Mutating a minibinder against an ASCH domain-containing protein

The target is an ASCH domain-containing protein from Prolixibacteraceae.

Target sequence: MKQQQFIQCPECGKPMIADFIPNSGKLKNVSTIADTTVYFKCGSCGAGGMTMEQNEIDEMKPIPALSIRQPWAWLITNGYKNIENRNTLKNFRGLFLIHASCKTDFKAFHDHIVKVGKEAPIIWFDRFPENIETGGIIGYATITDCVQKSDSPWFVGPNGFVIEKPHPLPFTPCKGALGFFQPKIFTK

Starting binder sequence: MKPSRRIRIFMKILSKLIAKEGEVPDDKMQEYMRELIDEDAPDFSKDLKEALFIVLYANYLAIVNQ

This is the structural model for those sequences.
Amino acid sequence: MKQQQFIQCPECGKPMIADFIPNSGKLKNVSTIADTTVYFKCGSCGAGGMTMEQNEIDEMKPIPALSIRQPWAWLITNGYKNIENRNTLKNFRGLFLIHASCKTDFKAFHDHIVKVGKEAPIIWFDRFPENIETGGIIGYATITDCVQKSDSPWFVGPNGFVIEKPHPLPFTPCKGALGFFQPKIFTK
Amino acid sequence: MKPSRRIRIFMKILSKLIAKEGEVPDDKMQEYMRELIDEDAPDFSKDLKEALFIVLYANYLAIVNQ
């Protein structure tokens, strides 16, 4: 069984999917050889590689995901929304994957737009997806801060992740989880 | 530059809503908006119809409430 995970490309730092394939059959006499062979090819810069060396696998940088309801996840991924509200204060900073949860929240989005205004609502409507994606990874961004106050119209609180450098990715279906999680995709 | 089909549909429906200001009770206005969306944009997906409803309602309120 093949497992896929999102890791940072060692050359360009952008997210890429790597294949984690169990080494079959043979016991190793060499302690530096892992139980798994990792294959990758970065879709952004074209860097490719494979390794069975445990120390090289240990140096890989997995990218955590955060599950966000639609259409908020789409707004963040496409740069219209730069705050992700959270009830608990977290000190996480860095690159993360945007996971679109299976649930949608159009009612709350409607109420929010009515309350705080419609900053460029025609522009995002014109670009809005015909069928919004749920239950998988839709992009990535960077959390640069976690604030308890903000002038952003998107801030509701009590805590808000400040999000920068959003970028869409091809949709990758996967199960979500509470908080930050490592998405794991199993294929045959 | 001419507006996209989506923007033309938005403008058309919004004009119909403004023309009906004061003739439709507030609690029925949202239902009327959804009827117009289904009439003028029957090919839009469920998600796109929800997005259209949101932008229509927000802009309608902004116009009628100044």

All structures and binding outcomes here are a model's in silico predictions, not measurements.

1. Leu48Tyr, in helix 3 of the binder, ranks far worse than the starting design, which remains the baseline. Leucine rests against target Phe125 and Phe128. Tyrosine keeps these contacts, reaches target Glu130 and hydrogen-bonds to the Phe125 backbone. Meanwhile, binder Arg6 loses its own hydrogen bond and packing with Phe125, suggesting that the larger ring gains contacts at a neighbor's expense.

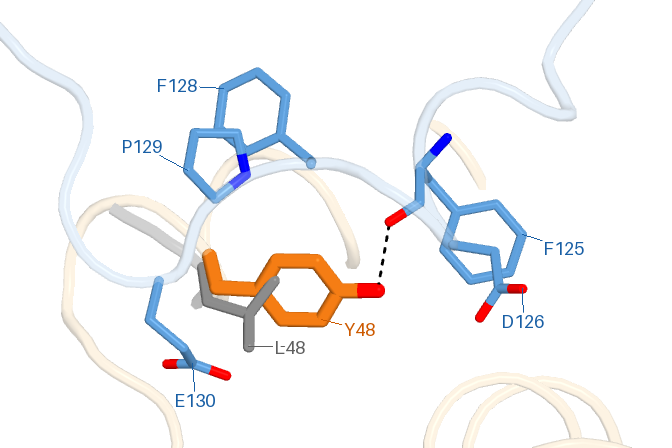
Leu48Tyr, with the old side chain in gray, the new one in orange, and target residues including Phe125, Phe128 and Glu130 in blue. In every panel, a dashed line is a polar contact in that particular model; the text goes by what most predictions agree on, which may be fewer bonds.

2. Phe44Trp, in a binder loop, is predicted to be harmless but brings no gain, so it is not kept. Phenylalanine only grazes target Phe125 and Glu130, whereas tryptophan settles against Phe125. Closer contact from this position appears to add little.

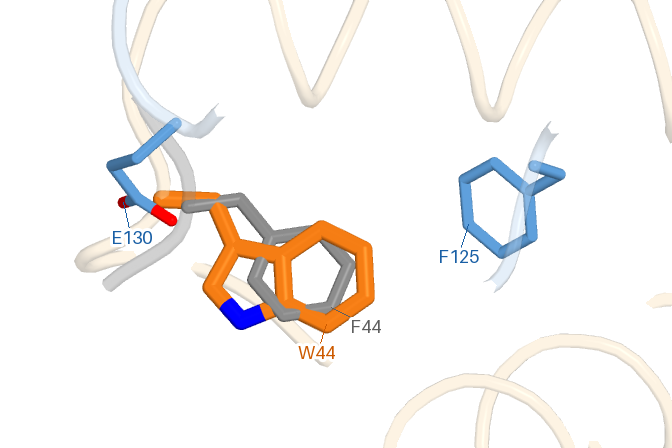
Phe44Trp beside target Phe125 and Glu130.

3. With Ala58Glu in helix 3, predicted affinity falls sharply. Alanine sits just within reach of target Ile113 and Lys118, while the glutamate variant cannot be placed reliably on the target. Although glutamate could in principle pair with the lysine, a longer, charged side chain may be hard to accommodate beside the nonpolar isoleucine.

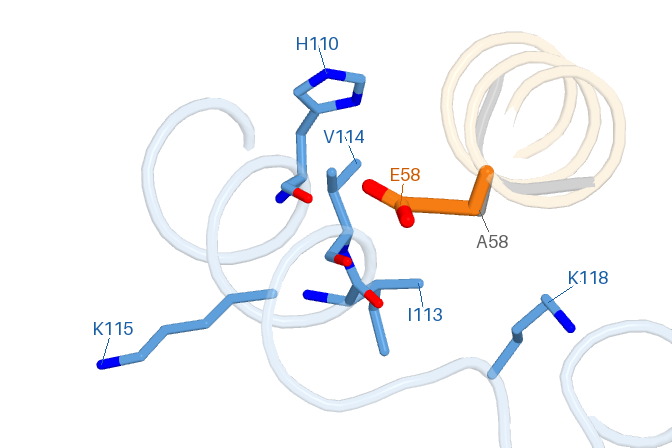
Ala58Glu laid onto the baseline's pose, with target residues including Ile113, Val114 and Lys118.

4. Phe44Asp is computed to be highly unfavorable. The original loop residue has only glancing contact with target Phe125 and Glu130, yet aspartate leaves the binding mode uncertain. Since tryptophan is tolerated, a large hydrophobic residue may support the binder's own shape here. An acid could also repel Glu130.

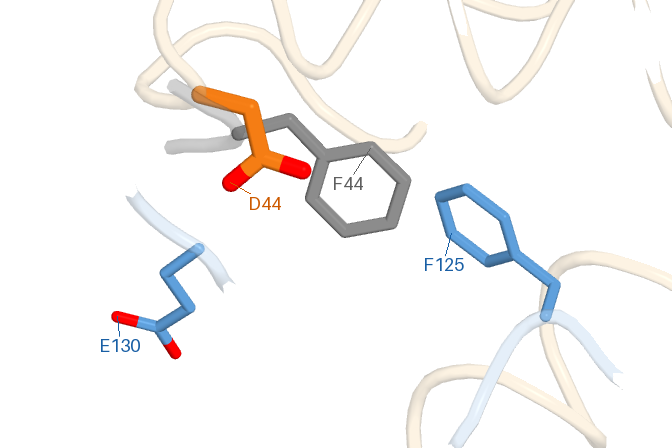
Phe44Asp with target Phe125 and Glu130.

5. Ile54Phe, in helix 3, is predicted to impair binding. Isoleucine lies against Phe109, His110 and Ile113 on a target helix. Phenylalanine retains them and adds target Trp124, but binder Tyr57 loses contact with target Val114. The bulkier ring may shift how the helices meet.

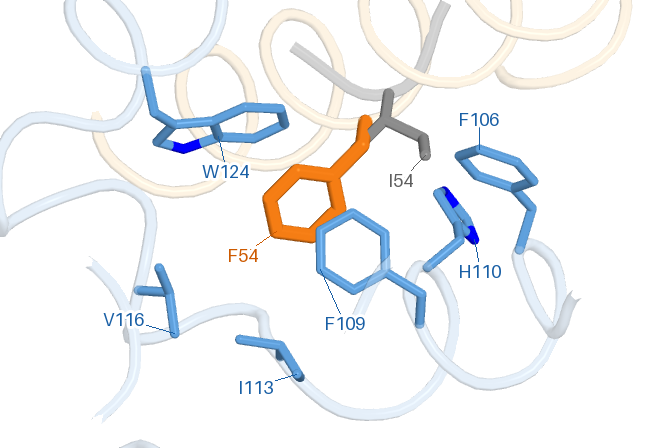
Ile54Phe among target residues including Phe109, His110, Ile113 and Trp124.

6. Arg6Val, in helix 1, ranks far below the baseline. Arginine hydrogen-bonds to the target backbone at Phe125, Asp126 and Phe128, lies against Phe125 and Asp126, and forms a salt bridge with target Glu130. With valine, no dependable arrangement of the complex emerges. Its side chain cannot donate hydrogen bonds, so the loss of that polar anchoring is a likely cause.

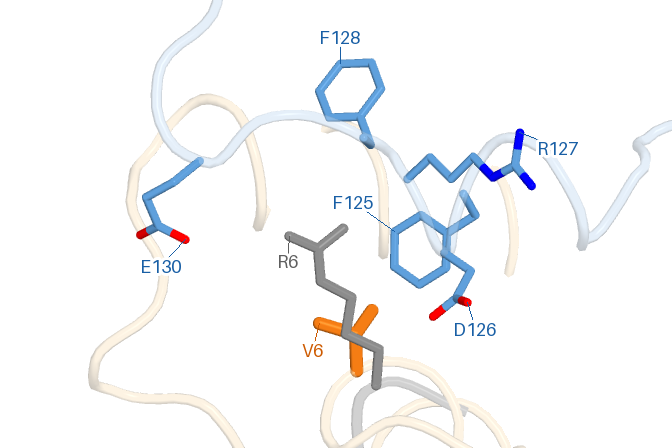
Arg6Val near target Phe125, Asp126, Phe128 and Glu130.

7. Leu52Trp, in helix 3, is predicted to be very harmful. Leucine contacts target Phe125, and the tryptophan variant has no well-defined position on the target. Several binder side chains already gather around Phe125, so there is probably too little room for an indole ring.

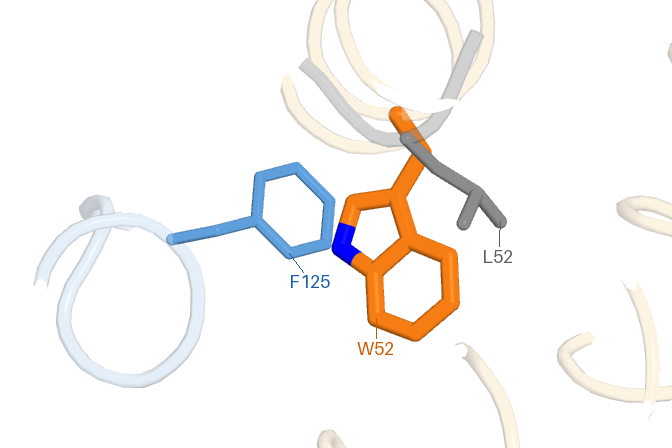
Leu52Trp next to target Phe125.

8. Leu48Phe makes predicted affinity fall steeply. Phenylalanine keeps leucine's contacts with target Phe125 and Phe128 and adds Glu130, so the contacts alone do not explain the drop. Together with the tyrosine result, it suggests that the difficulty lies in the aromatic ring's size or shape rather than in a hydroxyl group.

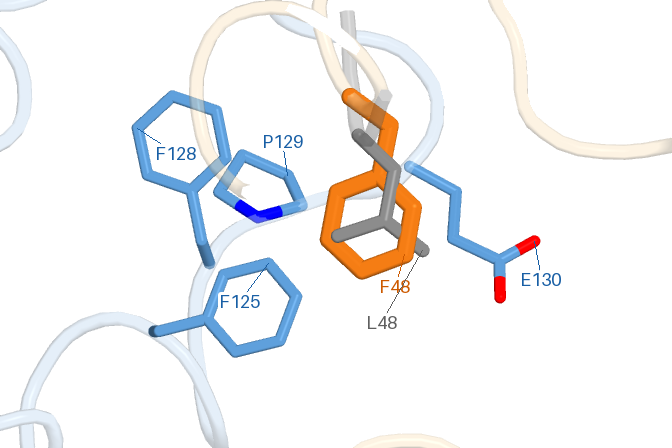
Leu48Phe with target Phe125, Phe128, Pro129 and Glu130.

9. Arg6Asn is predicted to improve binding and becomes the new baseline. Asparagine still hydrogen-bonds to the backbone of target Phe125 and Phe128 and rests against Phe125 and Asp126. It gives up the Asp126 backbone bond and the salt bridge to target Glu130. Elsewhere, binder Ser4 picks up a bond to the Asp126 backbone, binder Leu48 and Val55 reach target Glu130 and Ile122 respectively, and binder Asp47 loses its bond to the backbone of target Ile132. The salt bridge appears dispensable, and a compact hydrogen-bond donor may let its neighbors settle closer.

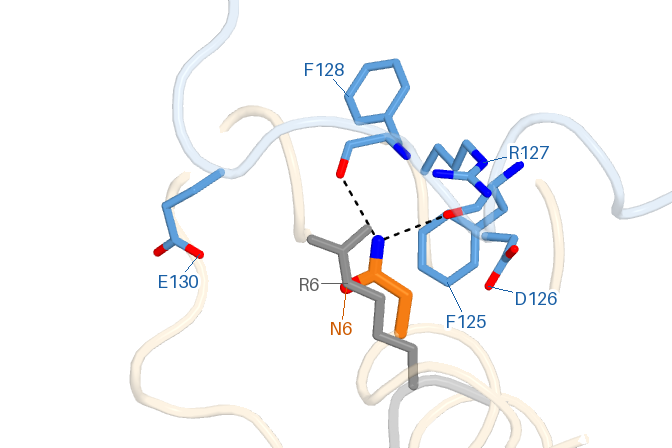
Arg6Asn alongside target Phe125, Asp126, Phe128 and Glu130.

10. Leu48Phe, now on the baseline carrying Asn6, again ranks far worse. Leucine here touches target Phe125, Phe128 and Glu130, while phenylalanine leaves the model unsure where the binder sits. Shortening binder residue 6 does not seem to make room for a ring at position 48.

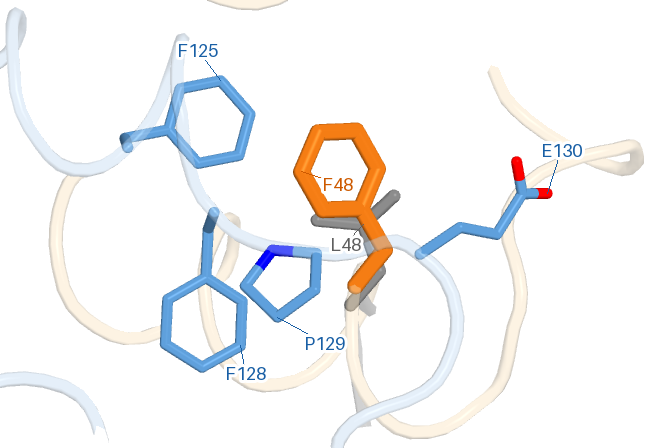
Leu48Phe near target Phe125, Phe128, Pro129 and Glu130.

11. Ile7Tyr, in helix 1, is computed to be unfavorable. In this baseline, isoleucine leans on target Asp126, whereas tyrosine contacts target Ile122 instead. The exchange gives it a more hydrophobic partner, but the large ring may fit this surface less well than the branched chain.

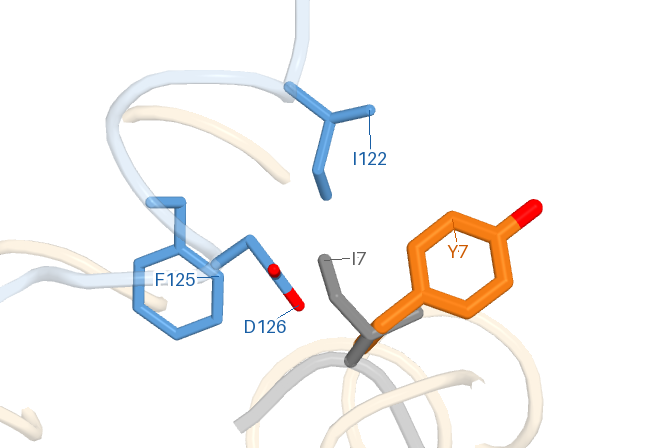
Ile7Tyr beside target Ile122, Phe125 and Asp126.

12. Ile7Ala/Asp43Glu/Ala51Glu is predicted to impair binding severely. In the baseline, binder Ile7 contacts target Asp126, loop residue Asp43 brushes target Glu130, and Ala51 in helix 3 nestles against target Trp124, Phe125 and Phe128. The variant yields no trustworthy complex. Pushing a charge into that aromatic cluster is a plausible cause, although none of these mutations is tested alone.

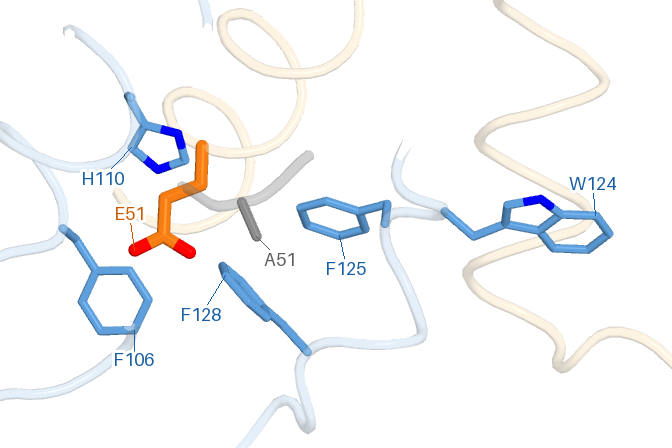
Ala51Glu among target residues including Trp124, Phe125 and Phe128.

13. For Met11Gln/Leu48Val/Phe53Leu, predicted affinity falls. Binder position 11, in helix 1, has no lasting target contact before or after. Valine at 48 keeps target Phe125 and Glu130 but misses Phe128, and leucine at 53, in helix 3, loses the contact with target His110. Hydrogen bonds also disappear between binder Ser4, Asn6 and Ser45 and target Asp126, Phe128 and Glu130 respectively, though some remain and binder Asp47 regains its bond to target Ile132. The smaller side chains may underfill the interface, but their effects cannot be separated.

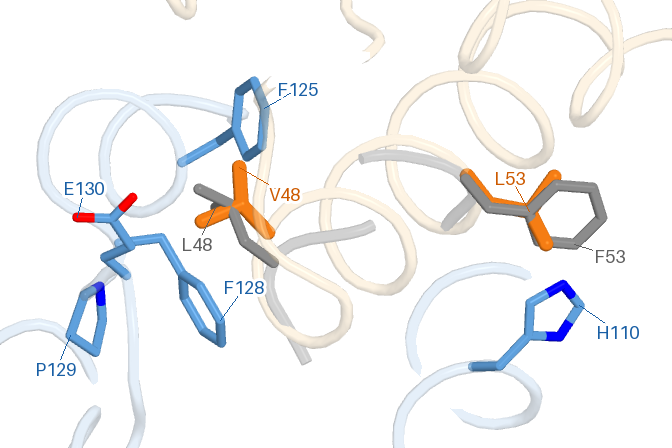
Leu48Val/Phe53Leu with target residues including His110, Phe125 and Phe128.

14. Ser4Tyr/Leu48Arg/Ile54Thr ranks much worse. In the binder's opening loop, tyrosine replaces serine's hydrogen bonds to target Asp126 with a faint contact. Arginine at 48 bonds to the backbone of target Phe128 but leaves Phe125. Threonine at 54 keeps isoleucine's partners and adds a hydrogen bond to target His110. Binder Asn6 trades its bond to the Phe128 backbone for one to Asp126, and the backbone of binder Ser45 loses its bond to target Glu130. Taken together, the new polar contacts apparently cannot make up for the lost bonds and hydrophobic packing.

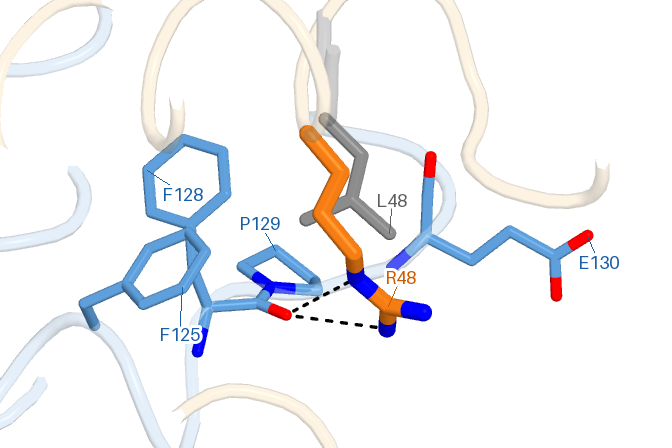
Leu48Arg beside target Phe125, Phe128, Pro129 and Glu130.

15. Asp43His leaves predicted affinity about the same and is not carried forward. Both side chains merely skim target Glu130 from a binder loop. Removing a negative charge near a glutamate might seem useful, but this position is probably too peripheral for it to matter.

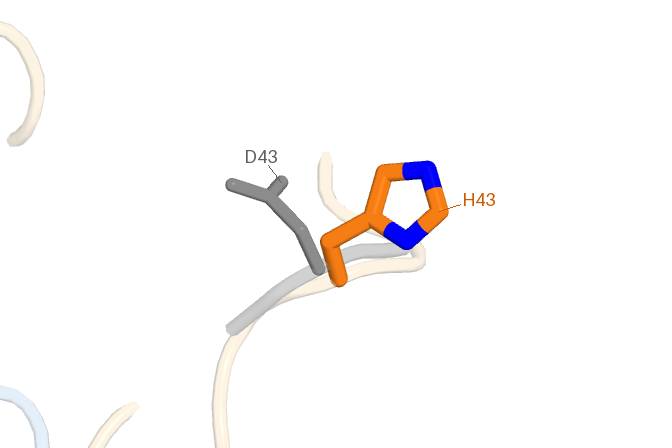
Asp43His, with no target residue close enough to be drawn.

16. Val55Ala, in helix 3, is predicted to be helpful and joins Arg6Asn in the baseline. Valine touches target Ile122, Trp124 and Phe125. Alanine lets go of Ile122 but keeps the aromatic partners, and binder Ile54 now reaches Trp124 as well. Trimming the side chain may let the helix sit closer, and alanine also favors helical structure more than valine does.

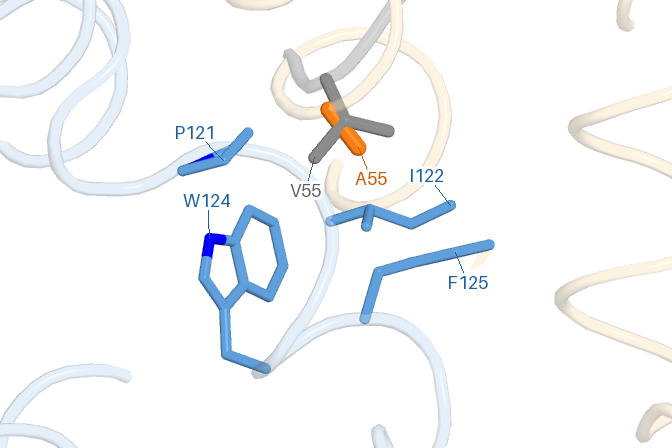
Val55Ala with target Pro121, Ile122, Trp124 and Phe125.

17. With Val24Ile/Tyr57His/Asn59Thr, predicted affinity rises, and all three mutations enter the baseline. Binder loop position 24 makes no persistent target contact in either form. In helix 3, Tyr57 lies against target His110 and Val114, while histidine keeps Val114 and hydrogen-bonds to His110. Threonine at 59 lightly touches target Pro121, where asparagine has no regular partner. Binder Ala58 gains target Val114, and binder Ala51 loses target Trp124. The new hydrogen bond is an appealing explanation, but no variant isolates it.

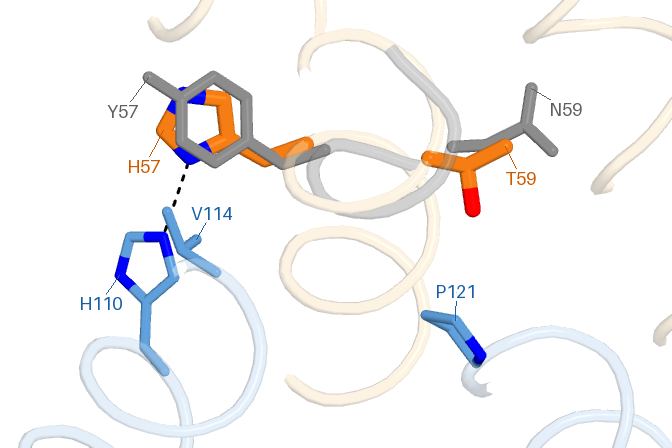
Tyr57His/Asn59Thr near target His110, Val114 and Pro121.

18. Asn6Arg/Met11Glu/Pro25Ser ranks about level with the baseline and is not kept. Arginine makes the same target contacts as asparagine, without its earlier salt bridge. Binder position 11 only brushes target Ile122 either way, and loop position 25 stays out of regular contact. Binder Asp47 gains a bond to the backbone of target Ile132, binder Ala55 reaches target Pro121, and binder Phe10 loses target Phe125. Asparagine's earlier advantage may depend on the surrounding sequence, or the accompanying mutations may offset its loss.

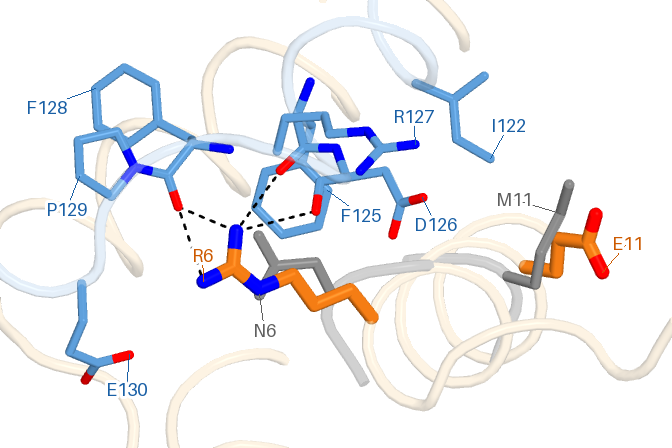
Asn6Arg/Met11Glu with target residues including Ile122, Phe125, Asp126 and Phe128.

The best design overall is variant 17, which carries Arg6Asn/Val24Ile/Val55Ala/Tyr57His/Asn59Thr. It ranks far better than the starting design, and its interface is predicted with confidence.

Final binder sequence: MKPSRNIRIFMKILSKLIAKEGEIPDDKMQEYMRELIDEDAPDFSKDLKEALFIALHATYLAIVNQ

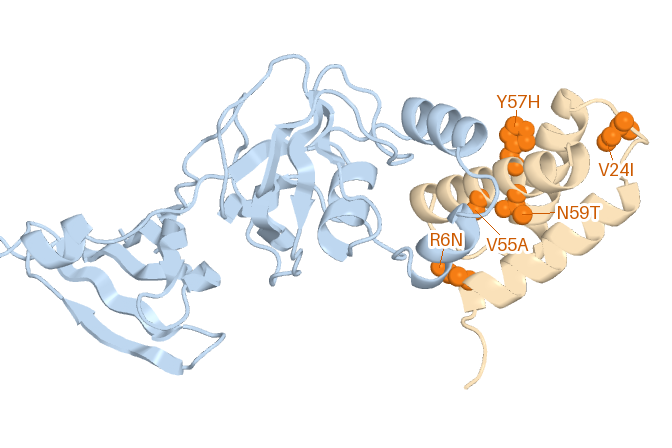
The whole final complex, with the target in pale blue, the binder in pale orange, and side chains that differ from the start as orange spheres.

Against this target, the predictions favor a helix with closely fitted nonpolar side chains facing target Trp124, Phe125 and Phe128. On the binder, that means leucine at 48 and 52 and alanine at 51 and 55. Binder Ile54 links this aromatic patch to target Phe109, His110 and Ile113, and binder Ala58 and Leu61 continue the packing to target Val114. Binder Phe53 and His57 meet target His110 through packing and hydrogen bonding respectively, although the evidence for both comes from combined mutations.

Beside this core, the predictions favor hydrogen bonding to the target stretch from Phe125 to Glu130. Binder position 6 calls for a donor to the target backbone, either asparagine or arginine, while binder Ser4 and Ser45 bond to target Asp126 and Glu130 respectively. Binder Ile7 and Phe10 cover target Ile122, and an aromatic residue suits binder position 44 even with little target contact.

The changes predicted to be harmful are aromatic rings at binder positions 7, 48, 52 and 54, valine at 6, and acids at 44, 58 and probably 51. Extra bulk often adds a contact without raising predicted affinity, so the predictions favor compact side chains that fit the core and preserve the hydrogen bonds around it.